Side-chain swaps in a minibinder against a Microbacterium NIPSNAP protein

A tyrosine stands out on the surface of the target, a NIPSNAP domain-containing protein from Microbacterium. It lies near the beginning of a strand that pairs with the second strand of a 66-residue minibinder, whose second helix rests alongside. All structures and binding changes described here are computational predictions rather than experimental observations.

Target sequence: MTVLEIRSYVLHPGARQSFHDLFHTKVMPMLADQGIRVVRYGASEHDDVSYVLMRAFDSTLHRDEQEDRFYGSALWREGYREEVLAMIASYQEVVLTLDDATVDALGA

Starting binder sequence: GVSRVISPDGFESVSYEYGLSGLSLEERAEAVRELRAYIMENGNPRDSHQQIDALQIVIEVLRARA

Modelled complex:
Amino acid sequence: MTVLEIRSYVLHPGARQSFHDLFHTKVMPMLADQGIRVVRYGASEHDDVSYVLMRAFDSTLHRDEQEDRFYGSALWREGYREEVLAMIASYQEVVLTLDDATVDALGA
Amino acid sequence: GVSRVISPDGFESVSYEYGLSGLSLEERAEAVRELRAYIMENGNPRDSHQQIDALQIVIEVLRARA
């Protein structure tokens, strides 16, 4: 079983391309360096402000530990936190426990 | 379960957590569909539509595997 987190951002008007550029070039490598699995991410074709991030974890405890480590890190807090937060209007999360193969298929 | 969570970055979020151990793929697809319907009925339309679309993708993957 895999814990899938679906985080849905609403970004400020005009910010989405900059958000994606920063996320793709800087934040994604930082998440990967901490061993955080990103299943899918990107802009929604639904509108011009929506952006999705799907991440996978071994358990809810593992999710708590990995996210506490990443968002509490000096690299995040002193590097990109302020710039990223300035672009975000709000977000929501859904957390599901799914079979491993379903989560793998979401990333293919 | 439904909860409100404040991230380390100060954003309030709504978290929906479903542990579906022991269910078939089709039963999981139905549970996710029920969650999607709940969010459609109770969520802020501006903030929820991408979540609704993402959950539909999850449902389609579950059903294709069933």
């Amino acid at each position: 079983m895999t814990v899938l987190e679906i985080r849905s951002y609403v970004l400020h008007p005009g910010a989405r391309q900059s958000f994606h550029d920063l996320f793709h070039t800087k934040v994604m490598p930082m998440l990967a360096d901490q061993g955080i699995r990103v299943v899918r991410y990107g802009a929604s074709e639904h509108d011009d402000v929506s952006y999705v991030l799907m991440r996978a974890f071994d358990s809810t405890l593992h999710r708590d530990e990995q996210e506490d480590r990443f968002y509490g890190s000096a690299l995040w807090r002193e590097g990109y936190r302020e710039e990223v937060l300035a672009m975000i209007a709000s977000y929501q999360e859904v957390v599901l426990t799914l079979d491993d193969a379903t989560v793998d298929a979401l990333g293919a | 379960g439904v909860s409100r969570v404040i991230s380390p970055d100060g954003f309030e979020s709504v978290s929906y957590e479903y542990g579906l151990s022991g269910l078939s793929l089709e039963e999981r697809a139905e549970a996710v569909r029920e969650l999607r319907a709940y969010i459609m009925e109770n969520g802020n339309p501006r903030d929820s539509h991408q979540q609704i679309d993402a959950l539909q993708i999850v449902i389609e993957v579950l059903r294709a595997r069933a």

What does Val14Thr do in the binder's second strand? It is predicted to be neutral. Valine and threonine make the same main-chain hydrogen bond with target Glu93, which needs neither particular side chain. The starting design stays.

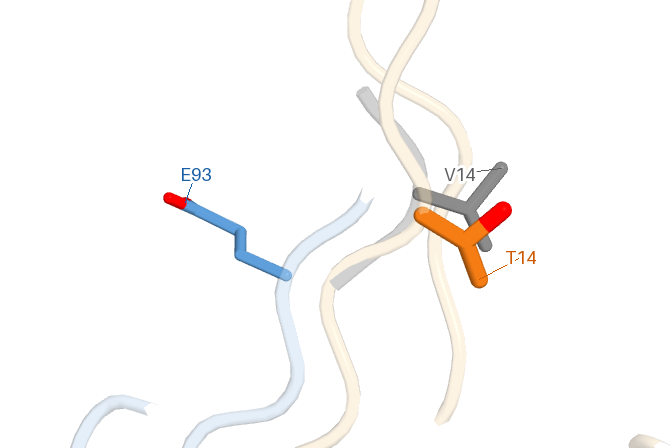
Val14Thr beside target Glu93, with the old side chain gray, the new one orange and the target blue. Each close-up shows one of several predicted models, with close polar atoms joined by dashes; the text goes by what most predictions agree on, which may be fewer bonds.

How does Asp9Tyr + Leu62His + Arg65Ser fare? Predicted binding is greatly reduced, and the variant is dropped. Before the swaps, the binder's loop residue Asp9 forms a salt bridge with target Arg81. In its second helix, Leu62 and Arg65 touch target Thr102, and Arg65 pairs with target Asp99. Removing both charges may be costly, but the variant cannot be placed reliably and no single swap can be blamed.

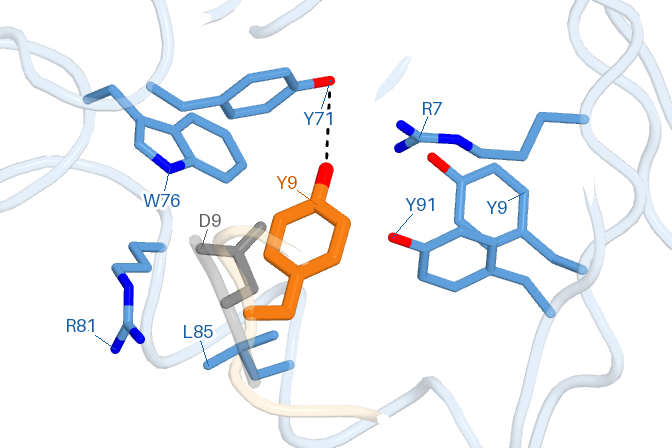
Asp9Tyr with target residues including Arg7, Tyr71, Arg81 and Leu85.

What follows from Asp47Gln in the second helix? Predicted binding is essentially unchanged. Glutamine keeps the hydrogen bond to target Ser90, adds one to the backbone of Ser8 and lies against Tyr91 and Gln92. The extra contacts bring no evident gain, so aspartate remains.

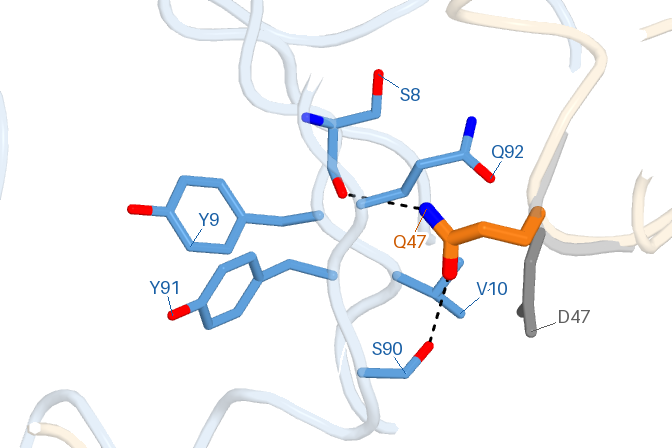
Asp47Gln near target Ser8, Ser90, Tyr91 and Gln92.

What about Glu17His + Gln51Ile + Arg65Trp? The combination is expected to reduce affinity and is set aside. The binder's strand residue Glu17 only grazes the target, whereas its helix residue Gln51 hydrogen-bonds to target Ser8 and the backbone of Ile6, and Arg65 pairs with target Asp99. Isoleucine and tryptophan cannot reproduce those interactions, a plausible explanation, although no dependable model of the new complex emerges.

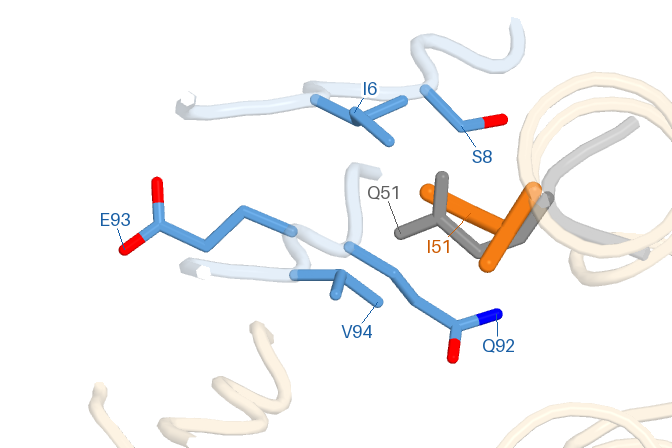
Gln51Ile among target Ile6, Ser8, Gln92 and Val94.

What happens when Gln50Ala shortens a side chain in the second helix? Predicted binding is improved, making this the best design so far. Glutamine touches target Ser44 and Val52 and hydrogen-bonds to Ser50 and the Tyr51 backbone. Alanine simply rests against target Ser8 and Ser50, while binder Asp53 gains a hydrogen bond to target Ser44 and binder Leu35 reaches target Val94. A small, helix-favoring residue may let the helix settle more comfortably.

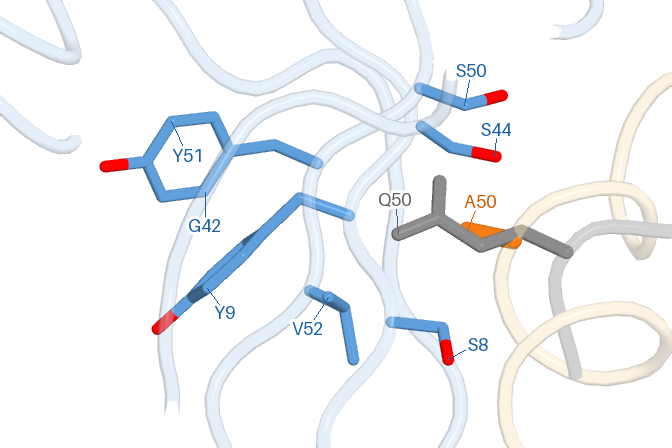
Gln50Ala with target Ser8, Ser44, Ser50, Tyr51 and Val52.

With Ala50 carried forward, what does Ser15Phe do in the second strand? It is predicted to be neutral and is not kept. Serine hardly reaches the target, while phenylalanine leans on target Val95. Binder Leu35 and Leu55 lose contact with target Val94, perhaps offsetting that gain.

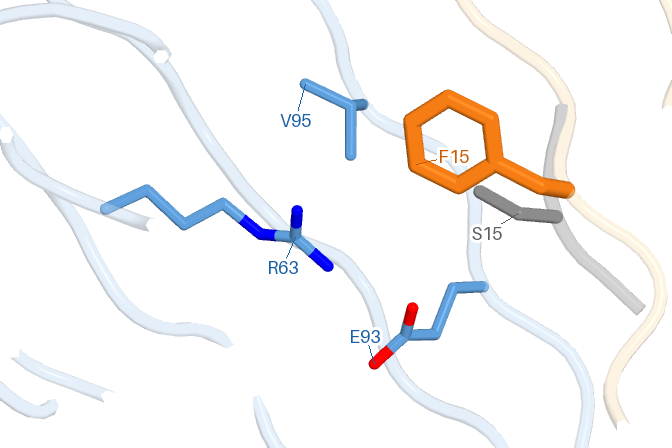
Ser15Phe near target Arg63, Glu93 and Val95.

Does Glu12Val, earlier in that strand, matter? Predicted binding is about the same, so glutamate stays. Either residue merely brushes target Tyr91, suggesting that this side chain has little part in the interface.

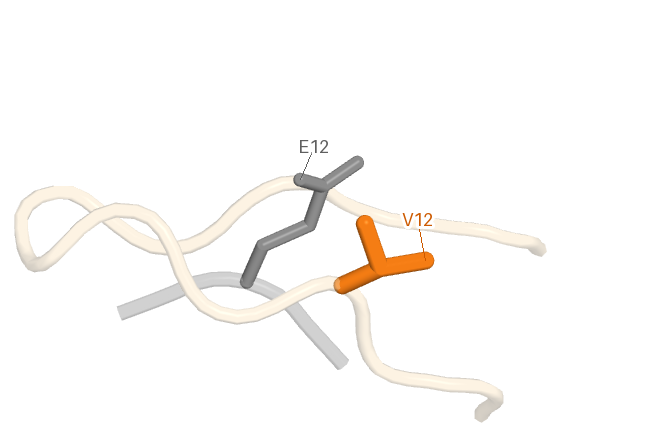
Glu12Val, with the old binder overlaid on the new pose and no target residue near enough to draw.

How does the second helix take Asp53Glu? The swap is predicted to be neutral and is not adopted here. The longer acid keeps the hydrogen bond to target Ser44 but gives up bonding and packing with His46, at no apparent net cost.

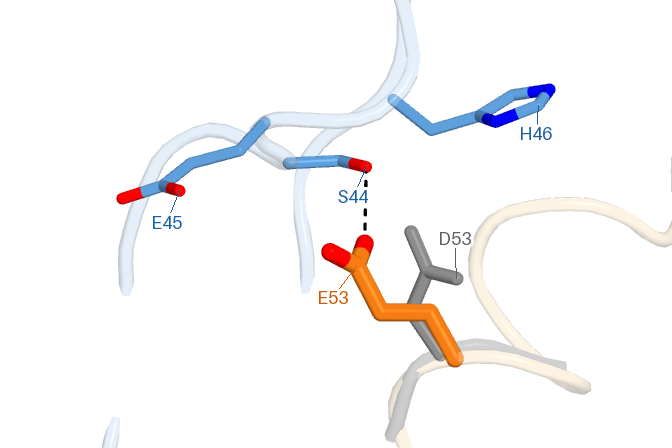
Asp53Glu beside target Ser44, Glu45 and His46.

What comes of Glu17Ile in the second strand? Predicted binding is effectively unchanged, and glutamate is retained. Both side chains lie against target Val95, so the more hydrophobic one finds no new partner.

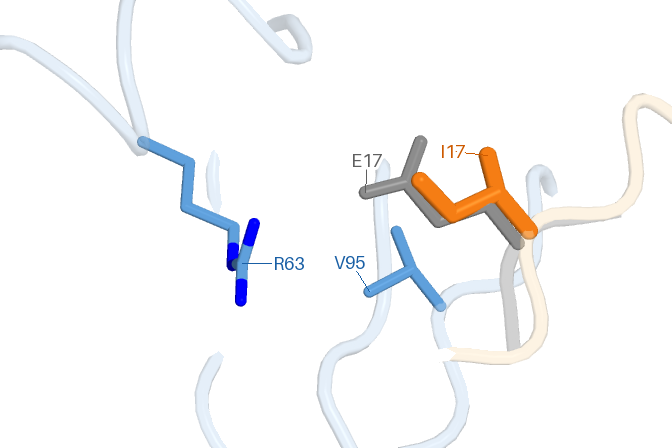
Glu17Ile near target Arg63 and Val95.

What is the effect of Arg28Gln in the first helix? It is expected to enhance affinity and joins the best design so far. Arginine touches target Met1 and forms a salt bridge with Asp99, whereas glutamine hydrogen-bonds to Asp99. Elsewhere, binder Ser7 gains packing against target Tyr91, and binder Ser15 bonds to target Glu93. Exposed salt bridges often contribute little because water competes for the charges, so a better-seated sheet may outweigh this one.

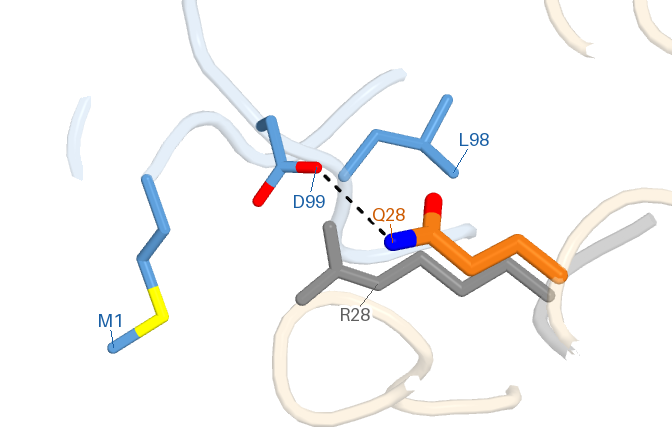
Arg28Gln with target Met1, Leu98 and Asp99.

How does Gln51Phe fare in the second helix? It is predicted to be deleterious, and glutamine stays. The ring keeps contact with target Ser8 and Val94 and adds Ile6 and Glu93, but a backbone hydrogen bond with Ser8 disappears, as does binder Ala50's contact with that serine. Some neutral variants also lose this bond, so the likelier problem is a bulky, nonpolar ring in a partly polar spot.

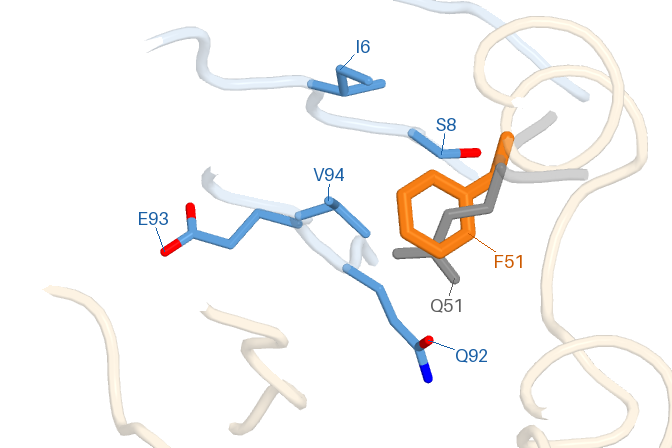
Gln51Phe among target Ile6, Ser8, Glu93 and Val94.

What results from Phe11Ile + Ala54Gly + Leu55Gly? The variant is expected to reduce affinity sharply and is discarded. The binder's strand residue Phe11 sits against target Leu85, Ile88 and Tyr91, a hydrophobic patch suited to a ring. Binder Ala54 and Leu55 make only glancing contact, but adjacent glycines could destabilize their helix. With no trustworthy bound arrangement for the variant, both explanations remain open.

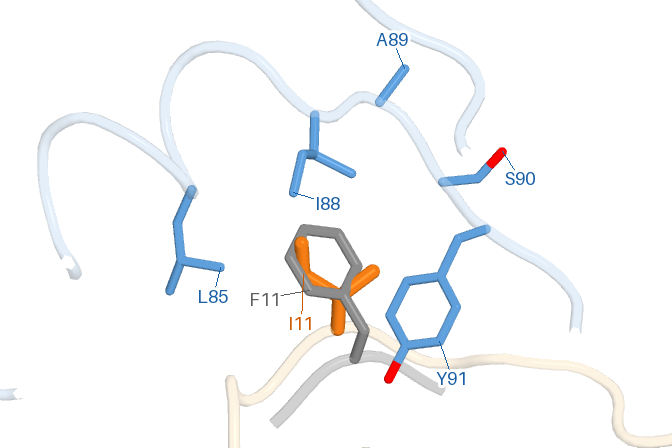
Phe11Ile near target Leu85, Ile88 and Tyr91.

Does Val61Ile, late in the second helix, change anything? It is predicted to be neutral, so valine remains. Both residues meet target Ala105 and Leu106, and the extra carbon reaches nothing new.

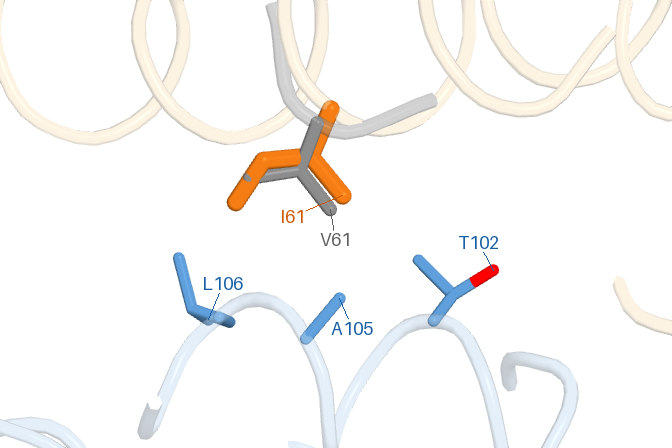
Val61Ile beside target Thr102, Ala105 and Leu106.

What does Ser13Ile do in the second strand? Predicted binding is greatly improved, and the variant becomes the best design so far. Serine touches target Tyr91, while isoleucine spans both Tyr91 and Glu93. Binder Asp9 and Ile57 also reach target Tyr71 and Arg40, respectively, although binder Ala50 and Gln51 lose some packing. Isoleucine's branched side chain favors strands and probably covers the tyrosine ring and the glutamate's nonpolar stem more fully.

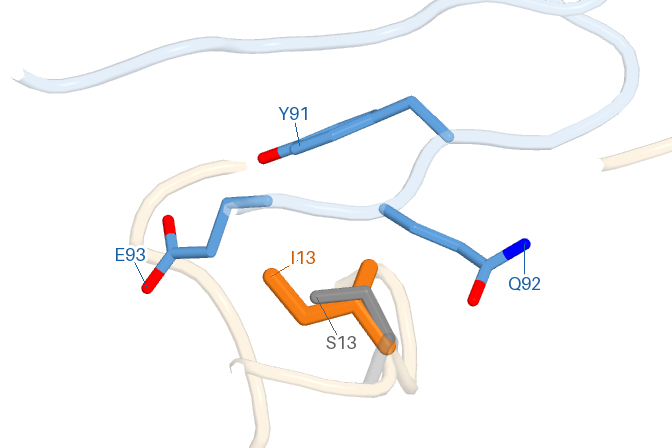
Ser13Ile with target Tyr91, Gln92 and Glu93.

And Gly19Asp, at the end of that strand? Predicted binding is about unchanged, and glycine stays. Aspartate rests on target Thr97, which glycine scarcely reaches. However, binder Ser21 loses its main-chain bond with that threonine and binder Leu20 leaves target Leu98, so the changes may cancel.

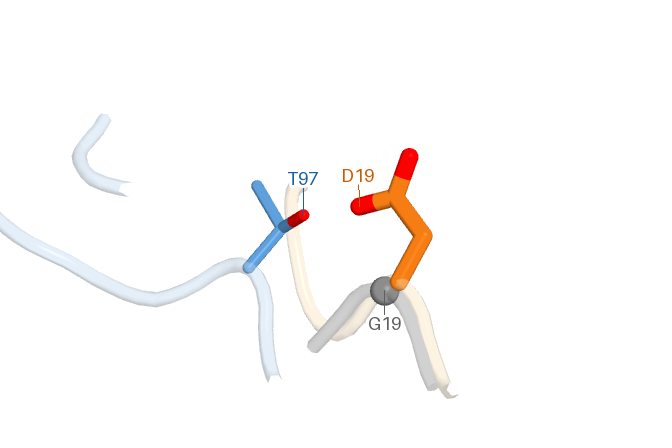
Gly19Asp beside target Thr97.

How does Ser15Tyr + Tyr16Gly + Gln28Tyr compare? It is predicted to be strongly deleterious and is not carried forward. Binder Tyr15 lies against target Glu93 and Val95, and binder Tyr28 against target Leu98, but the former hydrogen bonds from these positions to Glu93 and Asp99 are gone. Binder Gly16 preserves strand pairing while losing the ring's contact with target Val94, and the binder's Pro8 and Asp9 leave target Tyr71. Flexible glycine in mid-strand is a reasonable suspect, though its effect is not isolated.

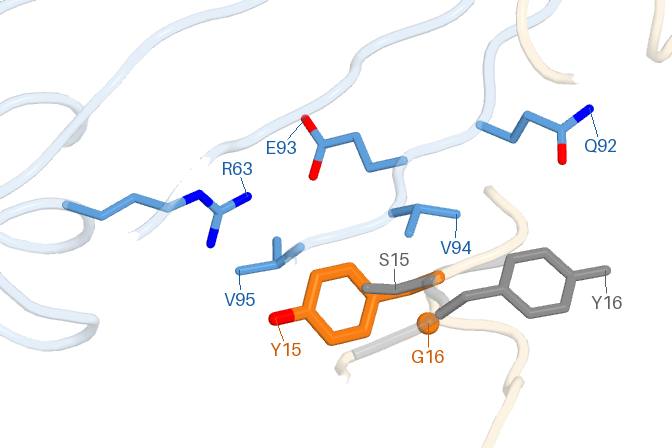
Ser15Tyr + Tyr16Gly near target Glu93, Val94 and Val95.

What happens with Ser21Tyr + His49Val + Asp53Glu? The combination is predicted to be beneficial and becomes the best design so far. In the binder's loop, Tyr21 keeps the main-chain bond with target Thr97 and trades contact with Leu98 for Met1 and Asp99. In its second helix, Val49 rests on target Ser50, replacing histidine's contacts with His46 and Asp47. Binder Glu53 bonds to target Ser44 and the Glu45 backbone, despite approaching that residue's like charge. Asp53Glu alone is predicted to be neutral in an earlier design, so the gain may come from the other swaps or from their combination.

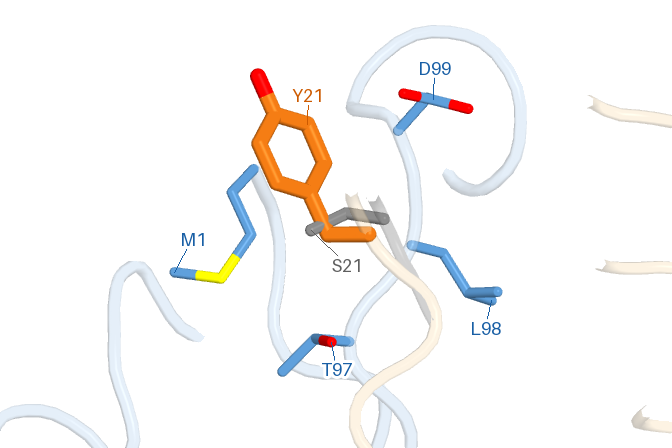
Ser21Tyr with target Met1, Thr97, Leu98 and Asp99.

What does Val14Gln do in the second strand? It is predicted to be neutral, and valine is kept. Glutamine adds contact with target Gln92 and retains the main-chain bond to Glu93. As with threonine here, the backbone seems to be what counts.

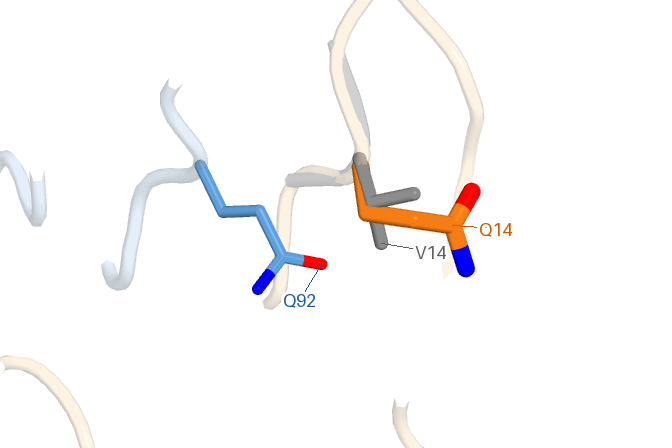
Val14Gln beside target Gln92.

The best design overall carries Ser13Ile + Ser21Tyr + Arg28Gln + His49Val + Gln50Ala + Asp53Glu. Its predicted binding is greatly improved over the start, and its interface is modelled with confidence.

Final binder sequence: GVSRVISPDGFEIVSYEYGLYGLSLEEQAEAVRELRAYIMENGNPRDSVAQIEALQIVIEVLRARA

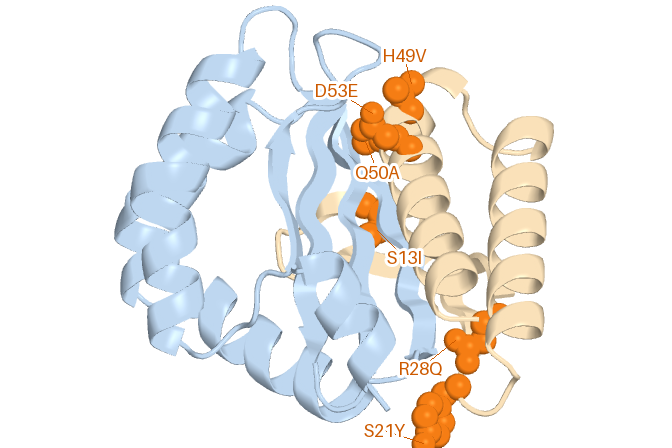
The final complex, with the target pale blue, the binder pale orange and side chains that differ from the start as orange spheres.

The predictions favor a binder whose strand and following loop pair with target Glu93, Val95 and Thr97 through the backbone at positions 14, 16, 18, 20 and 21. Around target Tyr91, they favor hydrophobic cover, most clearly a branched isoleucine at binder position 13. The binder's aromatic Phe11, beside that tyrosine, and Tyr16, against target Val94, also appear worth keeping, though the evidence comes from combined swaps.

In the binder's helices, the predictions prefer small alanine at 50, polar glutamine over a ring at 51, and glutamine over arginine at 28. Binder Val58, Val61, Leu62 and Arg65 cover the target helix bearing Thr102 and Leu106, while binder Tyr21, Val49 and Glu53 are supported only as a group.

The single swaps tried at binder positions 12, 14, 15, 17, 19, 47 and 61 offer no predicted gain, even when they add contacts. The variants to avoid, by these predictions, put a bulky hydrophobic residue at 51 or combine other swaps with the loss of Arg65 or with new glycines in the pairing strand or second helix.